Researcher: The target is the transcriptional activator HlyU: MSFLKSLFGGRKAADDKPAGPVKSIDHKGFAVHATPYQEGGQYQLCGVIEKEIDGETKSHRFVRADRFPGIDDAADFTLVKGQQLVDEQGDRLFK

The starting minibinder is: SLVAKLREVLVALEGNEVLAREKPYNIKIIKDLADMIQDGIEKGSLSEKELRELKDIAREFAIDVTRDNGLYELAEILENA

In silico complex, binder last:
């Protein structure tokens, strides 16, 4: 099953994979969540940036072309890319 | 349309034997994204918000891939899509 189907309502059943993000960090008031996924024996950089604005949780999902054999490395670089996006765009991520 | 530009990127990537052999997963992801967007439009299976989010993901990813592989003209086209 493609990771992309899981983004939009294909995810219902629990499996051996973690239910939440692998790693998370708070950066300048933004929650950056690393959710790398495995395909073809490697992990794709994938994450979500969230912030509560006016009582509503706003979110921005991103995927990058980089891949790693280890989940911890993929998660670490996902957090780095997420922090970079926050630094560059801030609240504009949620437009 | 974004789908048409994603298909153009796929033609360029698949026509490069080295990239097609060495980076098949990035090509597969772009193909899957284009298929999902097209299917979502044709079948009405995605809300407007879901379709917009999917298009944003696809645009960002395709730009990443084209830039990583020196396809700068295609990357610029995607930025304007």
């Amino acid at each position: 099953m493609s990771f992309l189907k899981s983004l939009f309502g294909g995810r219902k059943a629990a499996d051996d994979k973690p239910a939440g993000p692998v790693k998370s960090i708070d950066h300048k008031g933004f929650a950056v969540h690393a959710t790398p996924y495995q395909e073809g024996g490697q992990y794709q950089l994938c994450g979500v940036i969230e912030k509560e604005i006016d009582g509503e949780t706003k979110s921005h999902r991103f995927v990058r072309a980089d891949r790693f054999p280890g989940i911890d490395d993929a998660a670490d670089f996902t957090l780095v890319k997420g922090q970079q996006l926050v630094d560059e765009q801030g609240d504009r991520l949620f437009k | 349309s974004l789908v048409a530009k994603l298909r153009e990127v796929l033609v360029a990537l698949e026509g490069n034997e080295v990239l097609a052999r060495e980076k098949p997963y990035n090509i597969k992801i772009i193909k899957d994204l284009a298929d999902m967007i097209q299917d979502g439009i044709e079948k009405g299976s995605l809300s407007e918000k879901e379709l917009r989010e999917l298009k944003d993901i696809a645009r960002e990813f395709a730009i990443d891939v084209t830039r990583d592989n020196g396809l700068y003209e295609l990357a610029e086209i995607l930025e304007n899509a």

Modeller: All structures and effects on binding here are computed estimates, untested by experiment.

Researcher: How does a candidate with the binder changes Asp32Leu in helix 3 and Glu60Ser and Asp64Tyr in helix 4 fare?

Modeller: The starting design has no reliable placement on the target, so its contacts are unknown. This candidate is inferior by the score. Its placement is also uncertain, leaving the result unexplained, and the start remains the working design.

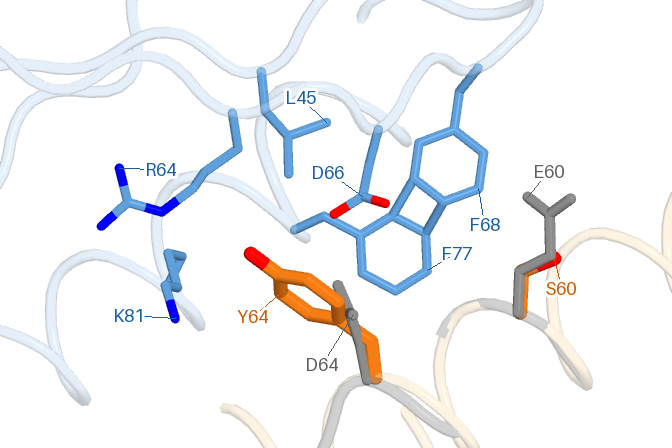
Asp64Tyr and Glu60Ser near target Arg64, Asp66 and Phe68, with the old binder overlaid on the new pose (old side chains gray, new orange, target blue). Only one of the repeated predictions is pictured each time, with dashes for its possible hydrogen bonds; the discussion ignores those that don't recur across predictions.

Researcher: What about Tyr25Leu and Ile29Arg, both in helix 3?

Modeller: They are expected to hurt and are dropped. Again there is no dependable pose to explain why.

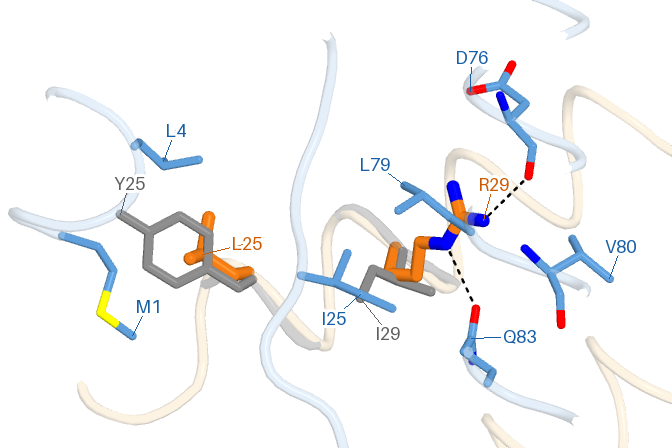
Ile29Arg and Tyr25Leu near target Leu4, Asp76 and Val80, with the old binder overlaid on the new pose.

Researcher: And Lys28Arg and Met36Glu in helix 3, with Asp56Gln in helix 4?

Modeller: This candidate is far superior by the score and becomes the working design. A credible pose emerges. Glu36 hydrogen-bonds to the backbone of target Phe3, while Gln56 rests against target His60 and hydrogen-bonds to the backbone of target Arg61. Arg28 finds no consistent partner. The backbone bonds may anchor both helices, though no single change can be credited.

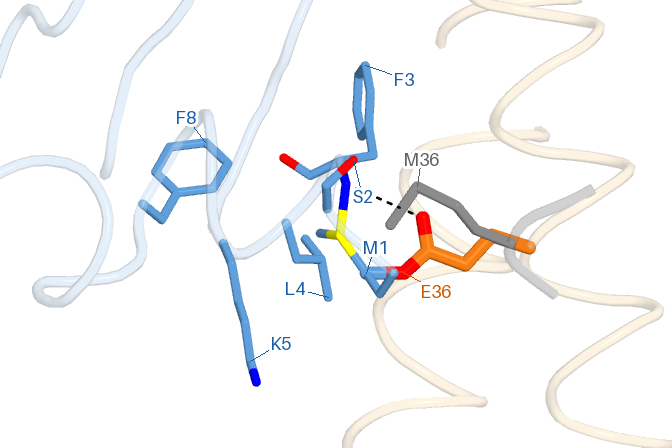
Met36Glu beside target Ser2, Phe3 and Leu4.

Researcher: Binder Ile29 lies against target Phe3, and binder Phe61, in helix 4, covers target Val63, Arg64 and Ala65. What do Ile29Ser and Phe61Tyr do?

Modeller: They are expected to hurt greatly, and the pose becomes uncertain. Serine probably gives up hydrophobic packing, while tyrosine's hydroxyl may be costly to bury. Neither is kept.

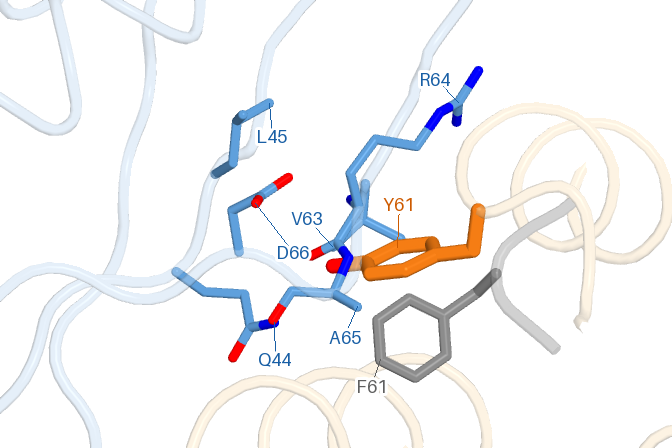
Phe61Tyr near target Val63, Arg64 and Ala65, overlaid on the earlier pose.

Researcher: Consider Tyr25Ala, Asn26Leu and Gln56Ala. Tyr25 touches target Glu39, Gly40 and Arg67. Its neighbor Asn26 hydrogen-bonds to the target's Gln44 and Ala65 backbone, and Gln56 holds target His60 and Arg61.

Modeller: By the score, that is far inferior, so the working design stands. No reliable placement remains. These nonpolar side chains cannot replace the amides' hydrogen bonds, and alanine offers little packing surface, which plausibly explains the loss.

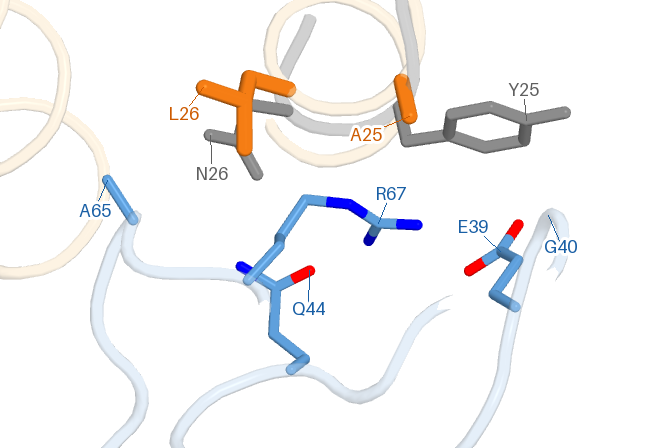
Asn26Leu and Tyr25Ala near target Glu39, Gln44 and Ala65, overlaid on the earlier pose.

Researcher: How about Arg52Lys and Glu60Asp in helix 4? Arg52 has no stable contact, and Glu60 forms a salt bridge with target Arg64.

Modeller: The pair is expected to help greatly and joins the working design. Lys52 hydrogen-bonds to the backbone of target Lys95, while the shorter Asp60 only grazes target Arg64. In this design, binder Arg28 pairs with target Glu39, and binder Glu36 merely brushes target Leu4 and Phe8. The new bond may secure the target's chain end, but the two changes' contributions cannot be separated.

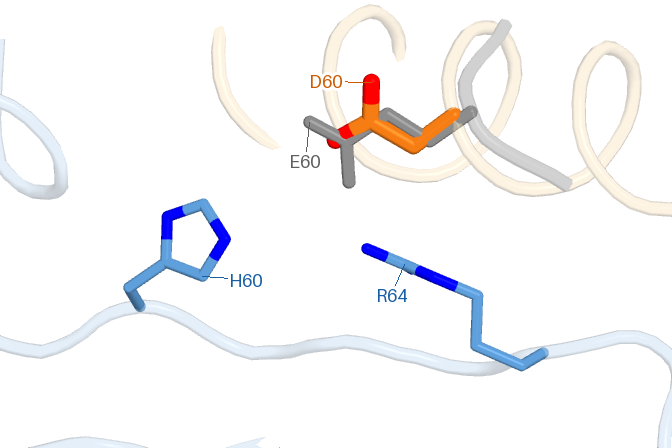
Glu60Asp beside target His60 and Arg64.

Researcher: What happens with Tyr25Leu, Asp32Leu and Phe61Gln? Asp32 leans on target Leu4, and the two rings cover the target patches around Gly40 and Val63.

Modeller: The candidate is far inferior by the score and is set aside. It cannot be placed with confidence, perhaps because both broad aromatic surfaces are gone.

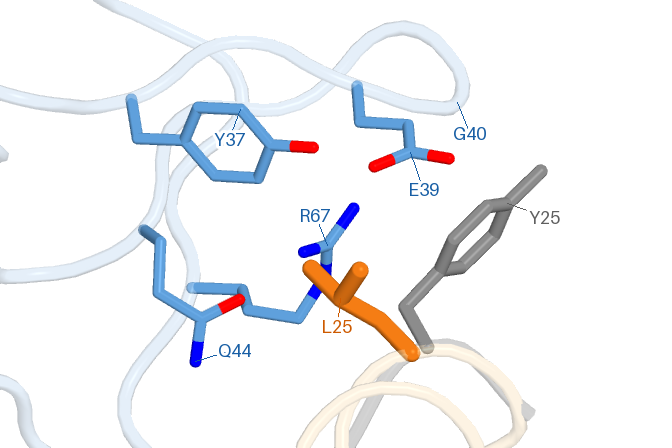
Tyr25Leu near target Glu39, Gly40 and Arg67, overlaid on the earlier pose.

Researcher: Suppose those positions take Tyr25Trp and Phe61Tyr, with Gln56Phe at the contact with target His60 and Arg61?

Modeller: That is expected to hurt badly, so nothing carries forward. The pose is unreliable. Phenylalanine cannot make glutamine's hydrogen bond, and the larger side chains may crowd the interface.

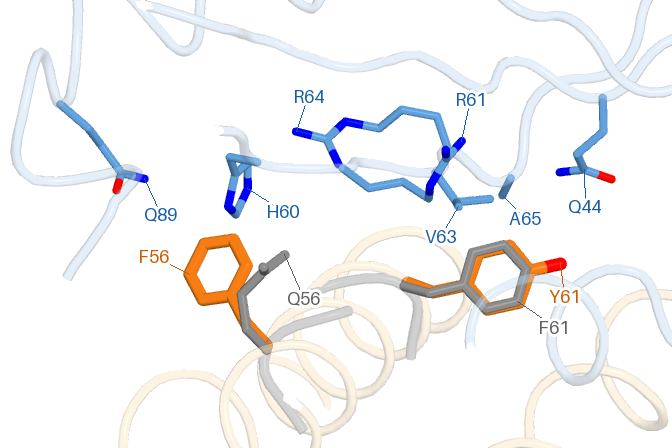
Phe61Tyr and Gln56Phe with target His60, Arg61 and Val63.

Researcher: And Tyr25Phe, Asn26Gln and Asp32Glu? The old residues meet the target around Gly40, Gln44 and Leu4, respectively.

Modeller: Far inferior by the score, and not retained. Although each change is conservative, no convincing pose survives. An extra methylene could misalign the hydrogen bonds at position 26, but the lost hydroxyl or longer acid could also matter.

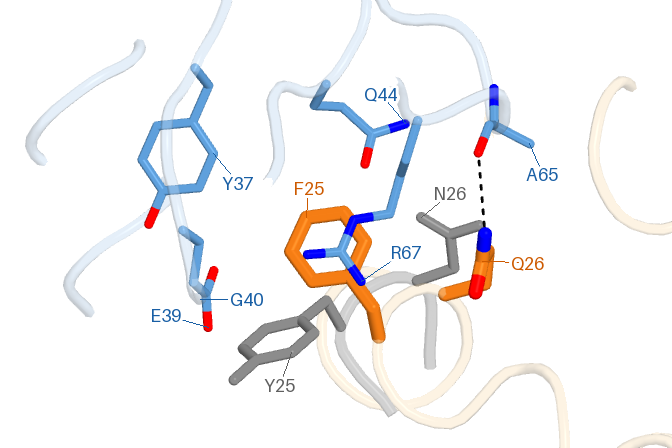
Tyr25Phe and Asn26Gln with target Glu39, Gln44 and Ala65.

Researcher: Take Glu36Leu, Ile57Asp and Asp64Glu. Glu36 skims target Leu4 and Phe8, and Ile57, in helix 4, nestles against target Leu7 and Arg61. Binder Asp64 touches target Arg64 and hydrogen-bonds to the backbone of target Ala65, close to target Asp66.

Modeller: Together they are expected to hurt severely and are discarded. The binder has no clear placement. Putting a charge in isoleucine's hydrophobic site is one plausible cause.

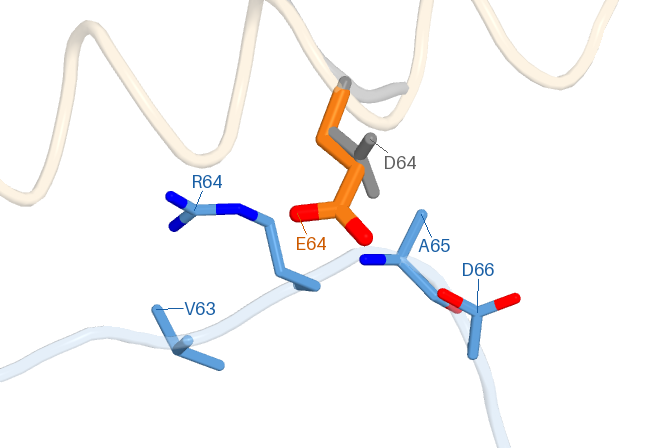
Asp64Glu near target Arg64, Ala65 and Asp66, overlaid on the earlier pose.

Researcher: Binder Asp68, in helix 4, sits near the like-charged target Asp66. What of Asp68Lys, with Tyr25Ile and Asn26Asp at the contacts around target Gly40 and Gln44?

Modeller: This candidate is far inferior by the score, lacks a trustworthy pose and is dropped. Any relief of repulsion may be outweighed by losing the ring at 25 and the hydrogen-bond donor at 26.

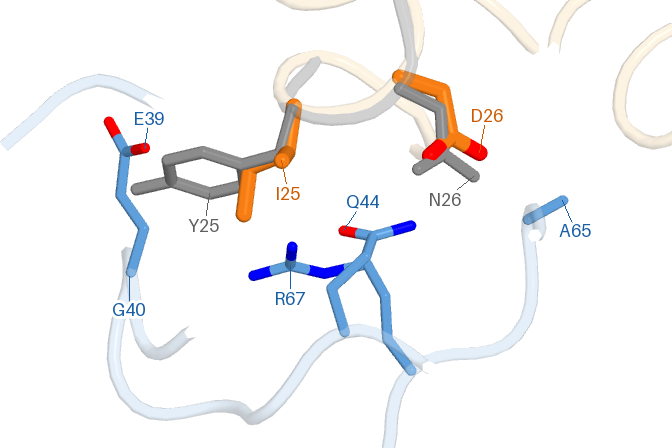
Tyr25Ile and Asn26Asp near target Glu39, Gln44 and Ala65, overlaid on the earlier pose.

Researcher: How do Asp64Glu and Val65Ser fare? Both old residues contact target Ala65 from helix 4.

Modeller: They are expected to hurt greatly and are not kept. Glu64 forms salt bridges with target Arg64 and Lys81 but loses the backbone bond, and Ser65 makes no lasting contact. The pose shifts, bringing binder Glu36, Glu53 and Ile57 to target Ser2, Phe8 and Val63, respectively. Meanwhile, binder Tyr25 leaves target Glu39 and Gly40, and binder Asn26 loses target Gln44. The new contacts apparently cannot make up for those lost.

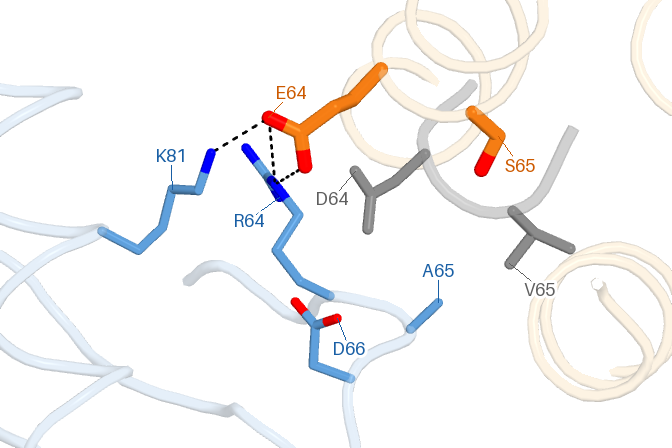
Asp64Glu and Val65Ser with target Arg64, Ala65 and Lys81.

Researcher: What about Leu33Ile and Glu36Pro in helix 3, with Glu50Val in helix 4? Leu33 presses against target Phe3 and Leu4, Glu36 makes only glancing contact, and Glu50 has no regular partner.

Modeller: By the score this is far inferior, leaving the working design unchanged. Ile33 keeps only target Phe3, Pro36 meets target Leu4, and Val50 stays unengaged. Binder Glu53 gains target Phe8, but binder Asn26 loses target Gln44 and Ala65. Proline and branched isoleucine may distort helix 3 enough to dislodge it.

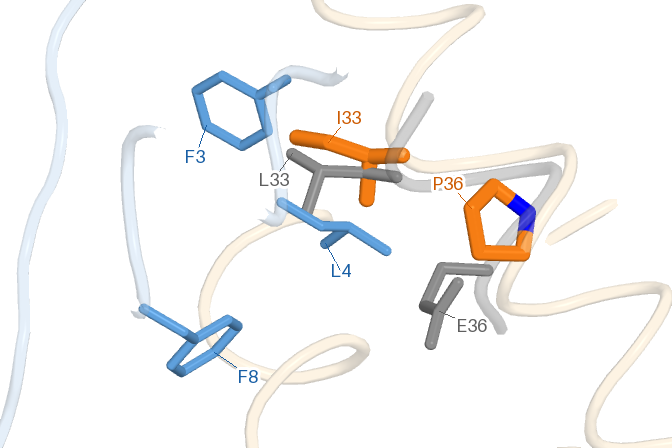
Glu36Pro and Leu33Ile with target Phe3, Leu4 and Phe8.

Researcher: And Leu33Ile with Gln56Lys and Phe61Tyr? Gln56 and Phe61 line the target stretch from His60 to Ala65.

Modeller: That set is expected to hurt badly and is rejected. With no dependable pose, contacts cannot explain it. Every candidate containing Phe61Tyr fares poorly, but always alongside other changes.

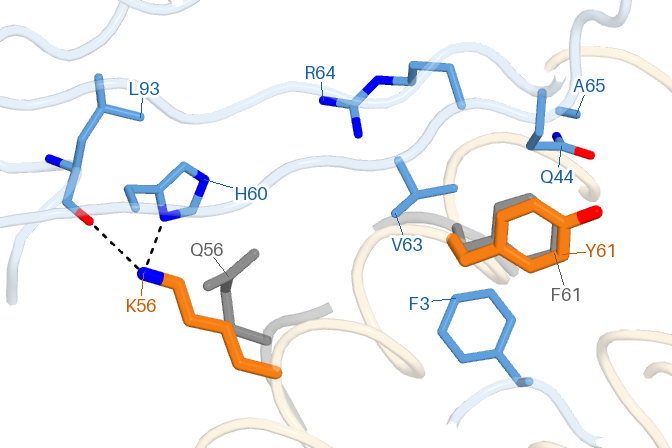
Phe61Tyr and Gln56Lys with target His60, Val63 and Arg64.

Researcher: Arg28Lys, Glu36Met and Asp60Glu restore starting residues. Arg28 pairs with target Glu39, while the two acids lightly touch target Leu4 and Phe8, and target Arg64, respectively. What follows?

Modeller: The result is far inferior by the score, so the reversions are dropped. Met36 rests on target Leu4 and Glu60 regains its salt bridge with target Arg64, but Lys28 only grazes target Met1. Losing the pairing with target Glu39 may outweigh those gains, though that change is not isolated.

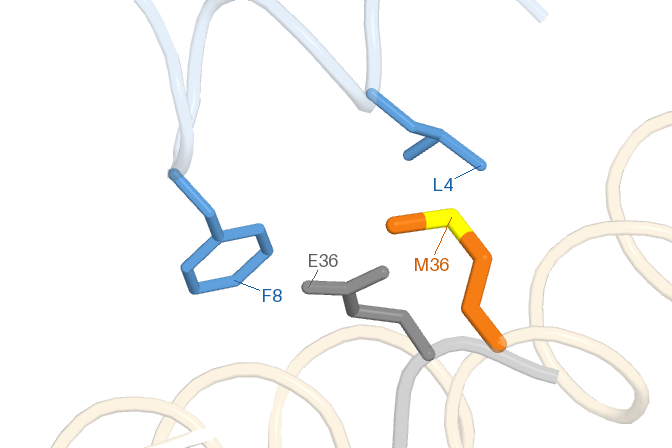
Glu36Met beside target Leu4 and Phe8.

Researcher: What do Asn26Met and Asp64Glu do? Both old residues hydrogen-bond to the backbone of target Ala65, and Asn26 also to target Gln44.

Modeller: They are expected to hurt greatly and are not adopted. The placement becomes uncertain. Methionine lacks the amide, and glutamate may be too long for the backbone bond.

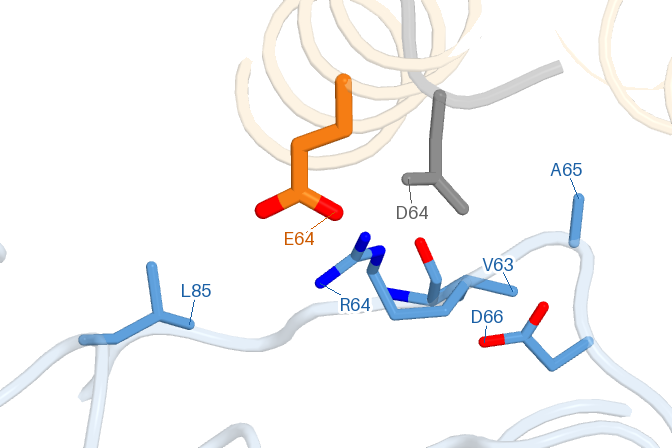
Asp64Glu with target Arg64, Ala65 and Asp66.

Researcher: Which design is best overall?

Modeller: The one carrying Lys28Arg, Met36Glu, Arg52Lys, Asp56Gln and Glu60Asp. It is far superior to the start by the score and has a confidently predicted interface. Its sequence is: SLVAKLREVLVALEGNEVLAREKPYNIRIIKDLADEIQDGIEKGSLSEKELKELKQIARDFAIDVTRDNGLYELAEILENA

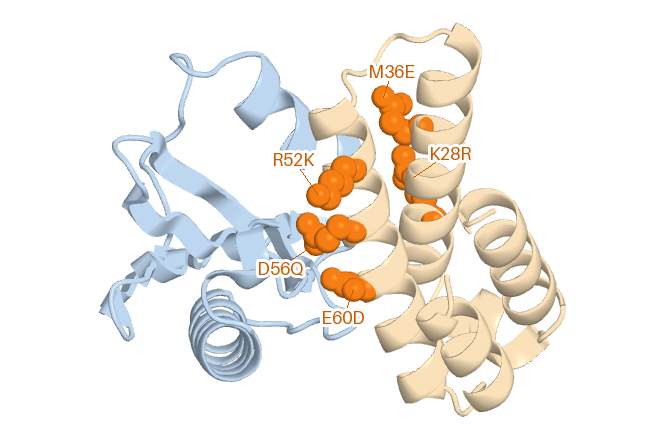
The final complex, with the target pale blue, the binder pale orange and side chains that differ from the start as orange spheres.

Researcher: What does this target want from a binder?

Modeller: The predictions favor hydrophobic side chains at binder positions 29, 33, 54 and 57 against the target helix bearing Phe3, Leu4, Leu7 and Phe8. Binder Phe61 and Val65 cover the region around target Ala65, and binder Tyr25 lies on target Glu39, Gly40 and Arg67.

They also favor polar groups of the appropriate reach. Binder Asn26 and Asp64 bond to the target backbone at Ala65, binder Gln56 at Arg61 and binder Lys52 at Lys95, while binder Arg28 pairs with target Glu39.

Because the changes come in groups, individual warnings are tentative. The predictions argue against altering the rings at 25 and 61, replacing the amides at 26 and 56, lengthening 64, charging 57 or putting proline in helix 3. An added salt bridge to target Arg64 is no guarantee of better predicted binding.